# Antibody substitutions against a toxin from Ekhidna

The target, a toxin from Ekhidna: MGLNEGYILSEPAENDLDDIFFYSLQYGDKPAVDYQEKLISTFKRLGKYPNSGITRDDIRKGLRQTISEKHAIFYRIRDGYVFILRILHHSRDVERYF

The starting Fv, with heavy (HC) and light (LC) chains each numbered sequentially: VH: QVQLVESGGGLVKPGGSLRLSCAASGFTFSKKRMNWVRQAPGKGLEWVGRIYTYEGGVTTDHAAPVKGRFAISRDDSENTLYLQMNSLKTEDTAVYYCTTPLRKRGARFGWGFSVWGQGTMVTVSS VL: DIQMTQSPSSLSASVGDRVTITCRAGQSIINLLNWYQQKPGKAPKLLIYAADKLQSGVPSRFSGSGSGTDFTLTISSLQREDFATYYCQQVKYLASFGGGTKVEIK

The predicted pose of the binder on its target:
């Protein structure tokens, strides 16, 4: 369950965010914190502009995607808020996760 | 109702082996980050290792004193975490806990170990 | 393997006292520090995560502060149920605990 500021993170997405942060620490504290803040800023932007991501109905009906640097953020629009499902490296075969 | 229950502790001679189990209930166990922590009698807490899943598969990490001797595994179909302990030494004598960071709703850095089992005692003695 | 130095190792205090426990990390751990309470024969209980975030169900007399390398747990008015051993824990690189602080009745 994520923050309720126009978006909510699923439990898998919370885990994805954590995994990305710990992986990023190998490049230094500041890069890791900055990248996490960029991802969170993108979630907030999705909360304000839910239709700003592209549709990915080719994977699953109602699925949407946006890119933040090296990661794709997959989400659905629910009752006027954004439900973030996964945060995956953009080179991954995303069908395995849906 | 979230619960972790350790079992499998006992008395074992140095050089022996023992397998601990941790049964999970009341939460979705699959893919959760899981940890083992031990505490020698009268001593402080010591992290032993963890198991988690990252995009490319299952990953484990171990504390230096147990690396190469202990192995962490899981069976998601049985909601069970395991600790295989080999080449046991007297300094491995401790209560062993399984524990996991279950996130508080909306927590940004939810890595506090919020759920603990009651522990199981392992005694390594000649 | 980030060493955590916790002090004091023990202290004596009376009900109502303000108690302060410190924890120092051997390198910066940002805010990736947790505090635990443990009573004899029981598993540890999480009090504080992310240096200063109060875990659900923990009384507000507990507070945490600090970032980087120096961290403090404060109990603003010690209660009878607070006599226990307290541990800090870093989770930036693997995980490691401080040596503990035993809080005893004076």
């Amino acid at each position: 369950m994520g923050l309720n500021e126009g978006y909510i993170l699923s439990e898998p997405a919370e885990n994805d965010l954590d995994d990305i942060f710990f992986y990023s620490l190998q490049y230094g504290d500041k890069p890791a914190v900055d990248y996490q803040e960029k991802l969170i800023s993108t979630f907030k932007r999705l909360g304000k502009y839910p239709n700003s991501g592209i549709t990915r109905d080719d994977i699953r009906k109602g699925l949407r995607q946006t890119i933040s640097e090296k990661h794709a953020i997959f989400y659905r629009i629910r009752d006027g808020y954004v439900f973030i499902l996964r945060i995956l490296h953009h080179s991954r075969d995303v069908e395995r996760y849906f | 109702q979230v619960q972790l229950v350790e079992s499998g502790g006992g008395l074992v001679k140095p050089g022996g082996s023992l397998r601990l189990s941790c049964a999970a209930s009341g939460f979705t166990f699959s893919k959760k980050r899981m940890n083992w922590v031990r505490q020698a009698p009268g001593k402080g807490l010591e992290w032993v290792g963890r198991i988690y899943t990252y995009e490319g598969g299952v990953t484990t990490d171990h504390a230096a004193p147990v690396k190469g001797r202990f192995a962490i595994s899981r069976d998601d179909s049985e909601n069970t975490l395991y600790l295989q302990m080999n080449s046991l030494k007297t300094e491995d004598t401790a209560v062993y806990y399984c524990t996991t960071p279950l996130r508080k709703r909306g927590a940004r850095f939810g890595w506090g170990f919020s759920v603990w089992g009651q522990g199981t005692m392992v005694t390594v003695s000649s | 393997d980030i060493q955590m130095t916790q002090s004091p190792s023990s202290l004596s205090a009376s009900v109502g006292d303000r108690v302060t426990i410190t924890c120092r990390a051997g390198q910066s751990i940002i805010n990736l520090l947790n505090w635990y309470q443990q009573k004899p024969g029981k598993a540890p209980k999480l009090l504080i995560y992310a240096a200063d975030k109060l875990q659900s169900g923990v009384p507000s007399r507990f507070s945490g502060s600090g970032s980087g390398t120096d961290f403090t747990l404060t109990i603003s008015s010690l209660q009878r149920e607070d006599f226990a051993t307290y541990y800090c824990q870093q989770v930036k690189y693997l995980a490691s605990f401080g040596g503990g602080t035993k809080v005893e009745i004076k």

None of these antibodies was made or assayed, so all structures and binding effects are predictions.

## HC R33H and LC K92F

HC R33 (CDR-H1) formed a salt bridge with target D19, while LC K92 (CDR-L3) bridged to target D29 and lay against L25. Predicted affinity decreased sharply, and the starting design remained the current lead. No reliable pose emerged, possibly because two charge pairs were removed at once.

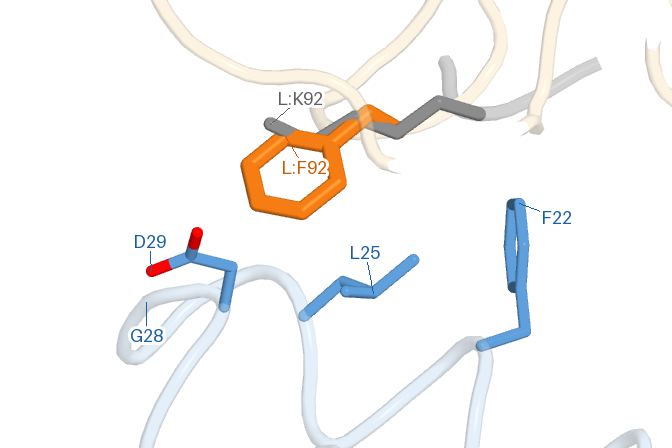
LC K92F near target F22, L25 and D29, with the old side chain gray, the new one orange and target residues blue. Dashes in these pictures mark polar contacts in a single prediction; some don't hold up in repeat predictions, and the text doesn't count them.

## HC F109Y and LC Y93G

HC F109 (CDR-H3) grazed target F21 and Q36; LC Y93 had no lasting contact. Predicted affinity increased, making this design the current lead. HC Y109 only brushed Q36 and LC G93 stayed clear, so contacts did not explain the gain.

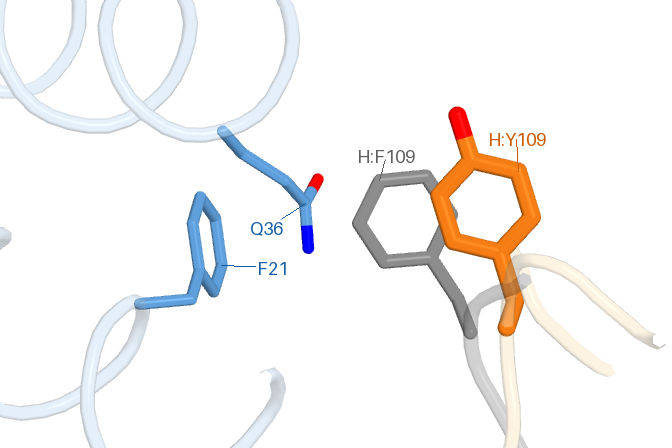
HC F109Y beside target F21 and Q36.

## HC Y54F, G57V and G110Y

HC Y54 (CDR-H2) rested on target D19 and Y23, while neither glycine had a steady contact. The substitutions increased predicted affinity and were all kept. HC F54 also reached target I20, HC R50 and Y52 met F22, and HC E55 hydrogen-bonded to H71, although contacts with E11, F21 and V33 were lost elsewhere. Closer CDR-H2 packing may have outweighed those losses.

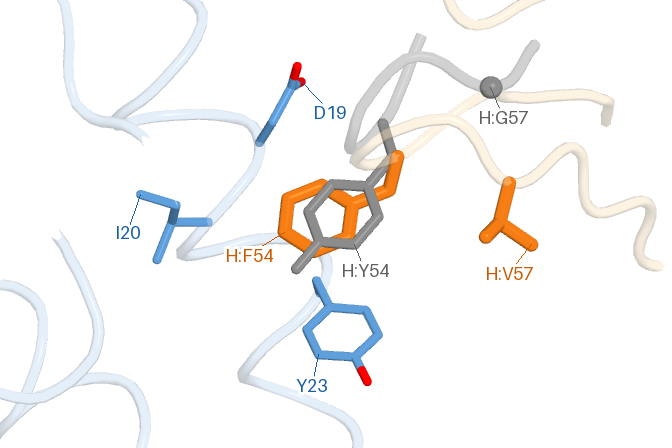
HC Y54F and G57V with target D19, I20 and Y23.

## HC W111D and LC L32F

HC W111 (CDR-H3) hydrogen-bonded to target D18 and covered F21, F22 and L25; LC L32 (CDR-L1) skimmed F21 and L25. Predicted affinity decreased, so neither was retained. LC F32 packed against both, but HC D111 merely grazed F22. A small acid was probably a poor replacement on a hydrophobic patch bordered by aspartate.

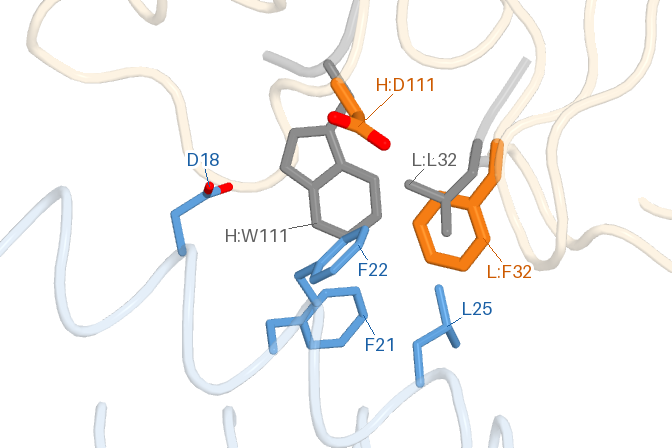
HC W111D and LC L32F with target D18, F21, F22 and L25.

## HC R33H, G56S and R105K

HC R33 paired with target D18 and D19 and touched F22, and HC G56 brushed R92. HC R105 (CDR-H3) bound target E14 and the L9 backbone and lay along E11. Predicted affinity was essentially unchanged, and the current lead stood. HC H33 kept only F22 and HC K105 only E11. Compensation may have come from HC S56 hydrogen-bonding to R92 and HC R103 switching from D18 to D19.

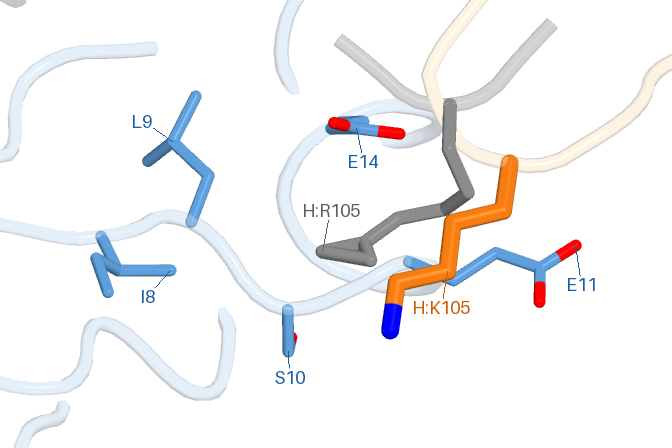
HC R105K near target L9, E11 and E14.

## HC R103K and R108N

In CDR-H3, HC R103 bridged target E14 and D18 and hydrogen-bonded to N15, while HC R108 skimmed Q36 and I40. The pair decreased predicted affinity and was dropped. HC K103 held only D18, and HC N108 grazed L17 and D18. Lysine probably could not span several partners as arginine's broad guanidinium group had.

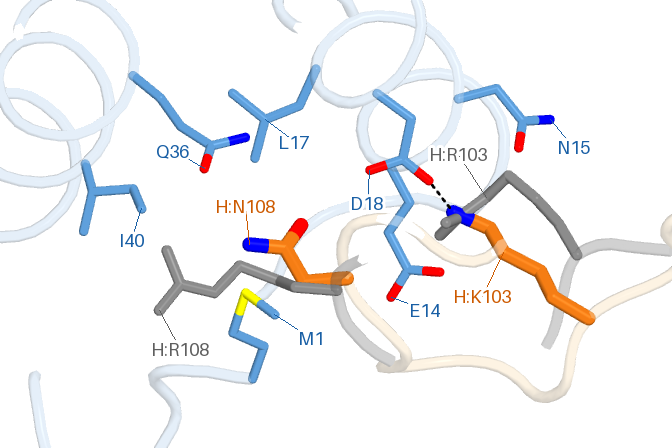
HC R103K and R108N with target E14, N15, D18, Q36 and I40.

## HC A107V, Y109F and S114T

HC Y109 now packed against target F21 and Q36, hydrogen-bonding to the latter; HC A107 and S114 had no steady partners. Predicted affinity held level, leaving the current lead in place. HC F109 kept F21 and exchanged Q36 for D18, which HC V107 also brushed. The tyrosine hydroxyl appeared dispensable in this combination.

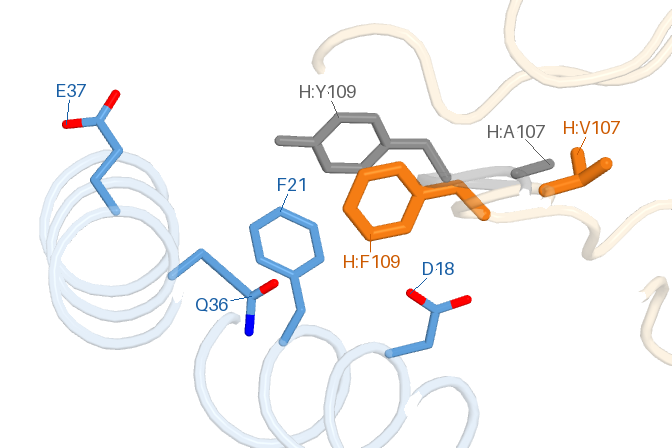
HC Y109F and A107V with target D18, F21 and Q36.

## HC P101A and LC K92S

HC P101 (CDR-H3) made no stable contact, whereas LC K92 formed a salt bridge with target D29. An increase in predicted affinity made this the current lead. LC S92 only grazed target L25, but LC S28 gained a hydrogen bond to D29 and LC L32 settled against L25, while HC R103 lost its D18 bridge. The smaller serine may have let CDR-L1 approach, or removing proline may have relaxed CDR-H3.

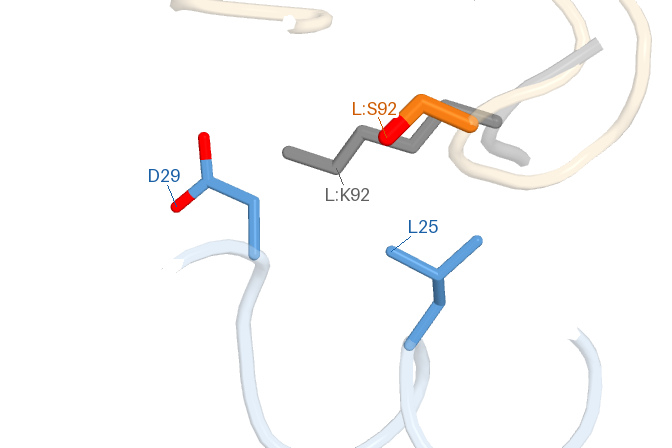
LC K92S beside target L25 and D29.

## HC A107V and LC A95S

Neither alanine, in CDR-H3 and CDR-L3 respectively, consistently touched the target. Predicted affinity scarcely moved, and the substitutions were not adopted. HC R103 regained target D18, but both new side chains remained out of contact, which probably explained their neutrality.

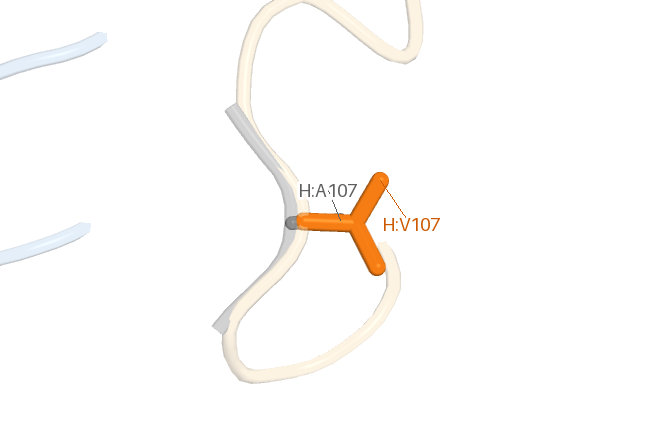
HC A107V, with no target residue close enough to draw.

## HC F54I and LC S92L

HC F54 lay across target D19, I20 and Y23, and LC S92 brushed L25. This design decreased predicted affinity and was set aside. LC L92 packed against L25, but HC I54 missed I20, and hydrogen bonds to target H71 and Q36 disappeared elsewhere. Isoleucine may have covered this helical surface less well than a flat ring.

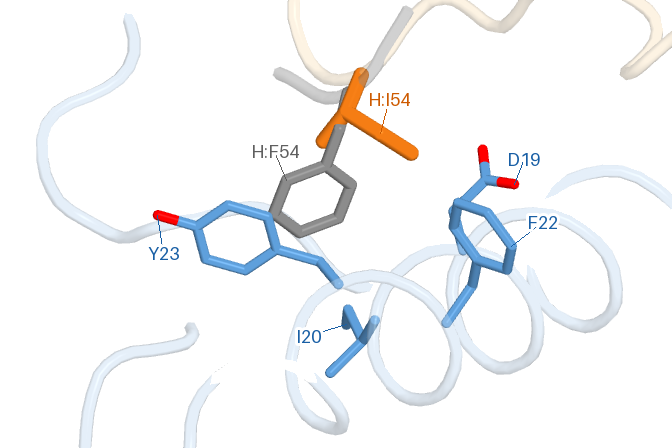
HC F54I with target D19, I20 and Y23.

## HC A101P and Y109P

HC A101 had no lasting contact; HC Y109 engaged target F21 and Q36. A large decrease in predicted affinity ruled out the pair. HC P109 touched L17, D18 and Q36 but left F21, and HC W111 lost its hydrogen bond to D18. Despite new salt bridges elsewhere, losing the ring and constraining CDR-H3 with prolines probably spoiled the fit.

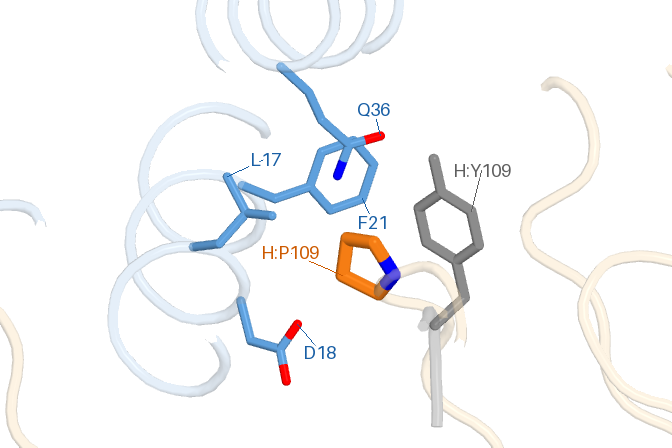
HC Y109P with target L17, D18, F21 and Q36.

## HC Y109R and LC L32R

HC Y109 and LC L32 both rested on target F21, also reaching Q36 and L25 respectively. Predicted affinity decreased steeply, and the current lead was retained. HC R109 still met F21 and Q36. LC R32 left F21 and bridged to D29, which lost its bond to LC S28. Burying charges beside the hydrophobic patch probably cost more than the bridge returned.

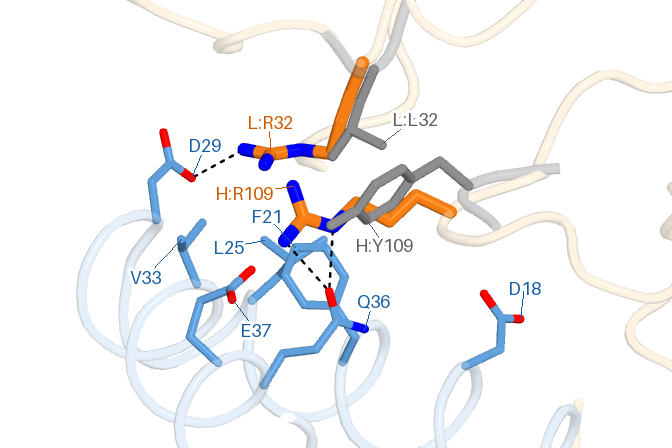
HC Y109R and LC L32R with target F21, L25, D29 and Q36.

## HC R33Y and LC I30Y

HC R33 engaged target D18, D19 and F22, and LC I30 (CDR-L1) leaned on D29. The tyrosines greatly decreased predicted affinity and were discarded. The model gave no dependable pose, leaving crowding by either ring, perhaps compounded by lost charge, as a tentative explanation.

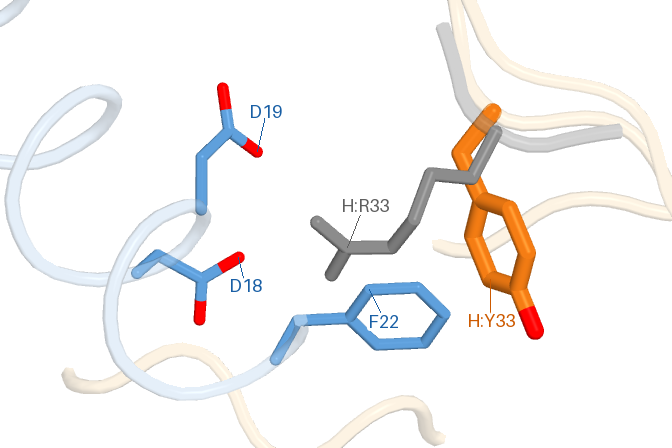
HC R33Y laid onto the earlier design's pose, with target D18, D19 and F22.

## HC Y52F and F54Y

In CDR-H2, HC Y52 contacted target F22, and HC F54 contacted D19, I20 and Y23. Predicted affinity decreased, so the current lead stayed. Both rings kept their packing, and HC Y54 took over the hydrogen bond to target H71 from HC E55. That exchange may have been unfavorable, though the hydroxyl lost at HC 52 could also have mattered.

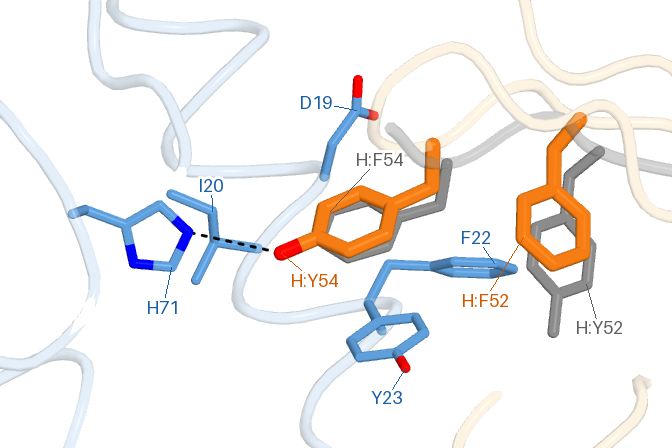
HC F54Y and Y52F with target D19, I20, F22, Y23 and H71.

## LC S28E and I30T

Both CDR-L1 residues met target D29, LC S28 through a hydrogen bond and LC I30 through packing. The decrease in predicted affinity was large, and neither was kept. LC T30 still packed there and LC S92 gained a bond to D29, but LC E28 only grazed it. Repulsion between the carboxylates was a likely contributor.

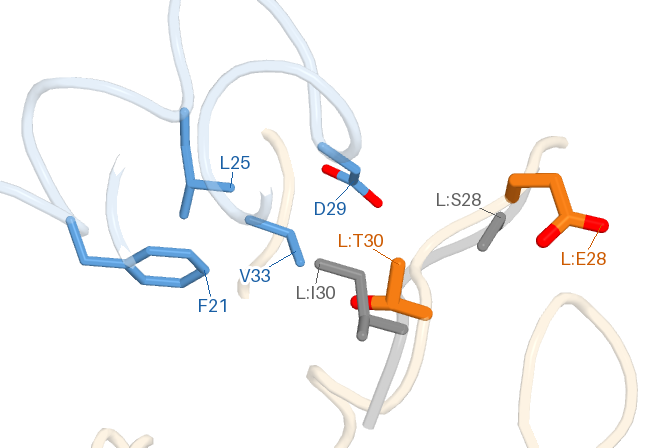
LC I30T and S28E with target L25, D29 and V33.

## HC F54I, LC L32R and LC S92L

HC F54 covered target D19, I20 and Y23, LC L32 packed against F21 and L25, and LC S92 skimmed L25. Together the substitutions decreased predicted affinity markedly and were rejected. HC I54 again missed I20, LC R32 only brushed F21 and V33, and LC L92 moved onto D29, which lost its bond to LC S28. The drop exceeded that for HC F54I with LC S92L, pointing to LC L32R as an added burden, probably through poorer hydrophobic packing.

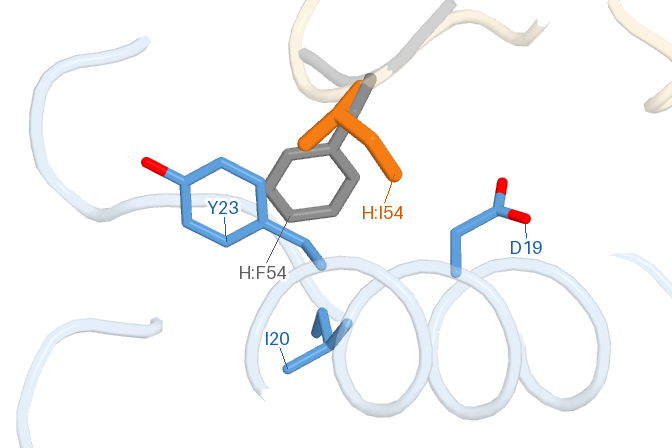
HC F54I against target D19, I20 and Y23.

## What the predictions favored

The best design carried HC Y54F, G57V, P101A, F109Y and G110Y with LC K92S and Y93G. Its interface was confidently modelled, and its predicted affinity showed a large increase over the start.

Its sequence: VH: QVQLVESGGGLVKPGGSLRLSCAASGFTFSKKRMNWVRQAPGKGLEWVGRIYTFEGVVTTDHAAPVKGRFAISRDDSENTLYLQMNSLKTEDTAVYYCTTALRKRGARYYWGFSVWGQGTMVTVSS VL: DIQMTQSPSSLSASVGDRVTITCRAGQSIINLLNWYQQKPGKAPKLLIYAADKLQSGVPSRFSGSGSGTDFTLTISSLQREDFATYYCQQVSGLASFGGGTKVEIK

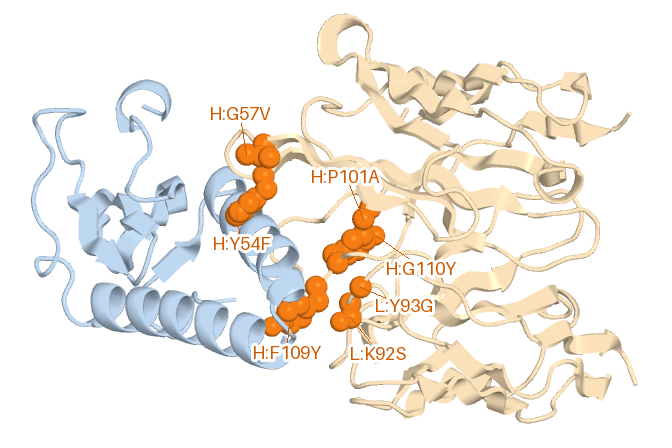
The final complex, with the target pale blue, the binder pale orange and side chains differing from the start as orange spheres.

Because substitutions came in groups, individual preferences remained inferences. On the target's helical patch of F21, F22 and L25, the predictions favored tryptophan at HC 111, an aromatic ring at HC 109 and a nonpolar residue at LC 32. Phenylalanine at HC 54 best suited target I20 and Y23.

Target E14, D18 and D19 were served by arginines at HC 33, 103 and 105, although a design replacing those at 33 and 105 held level. Near target D29, serines at LC 28 and 92 with isoleucine at LC 30 fared best.

The predictions argued against charges on the hydrophobic patch, an acid beside target D29, proline at HC 109 and bulky hydrophobic residues at LC 92, even when a new salt bridge or packing contact appeared.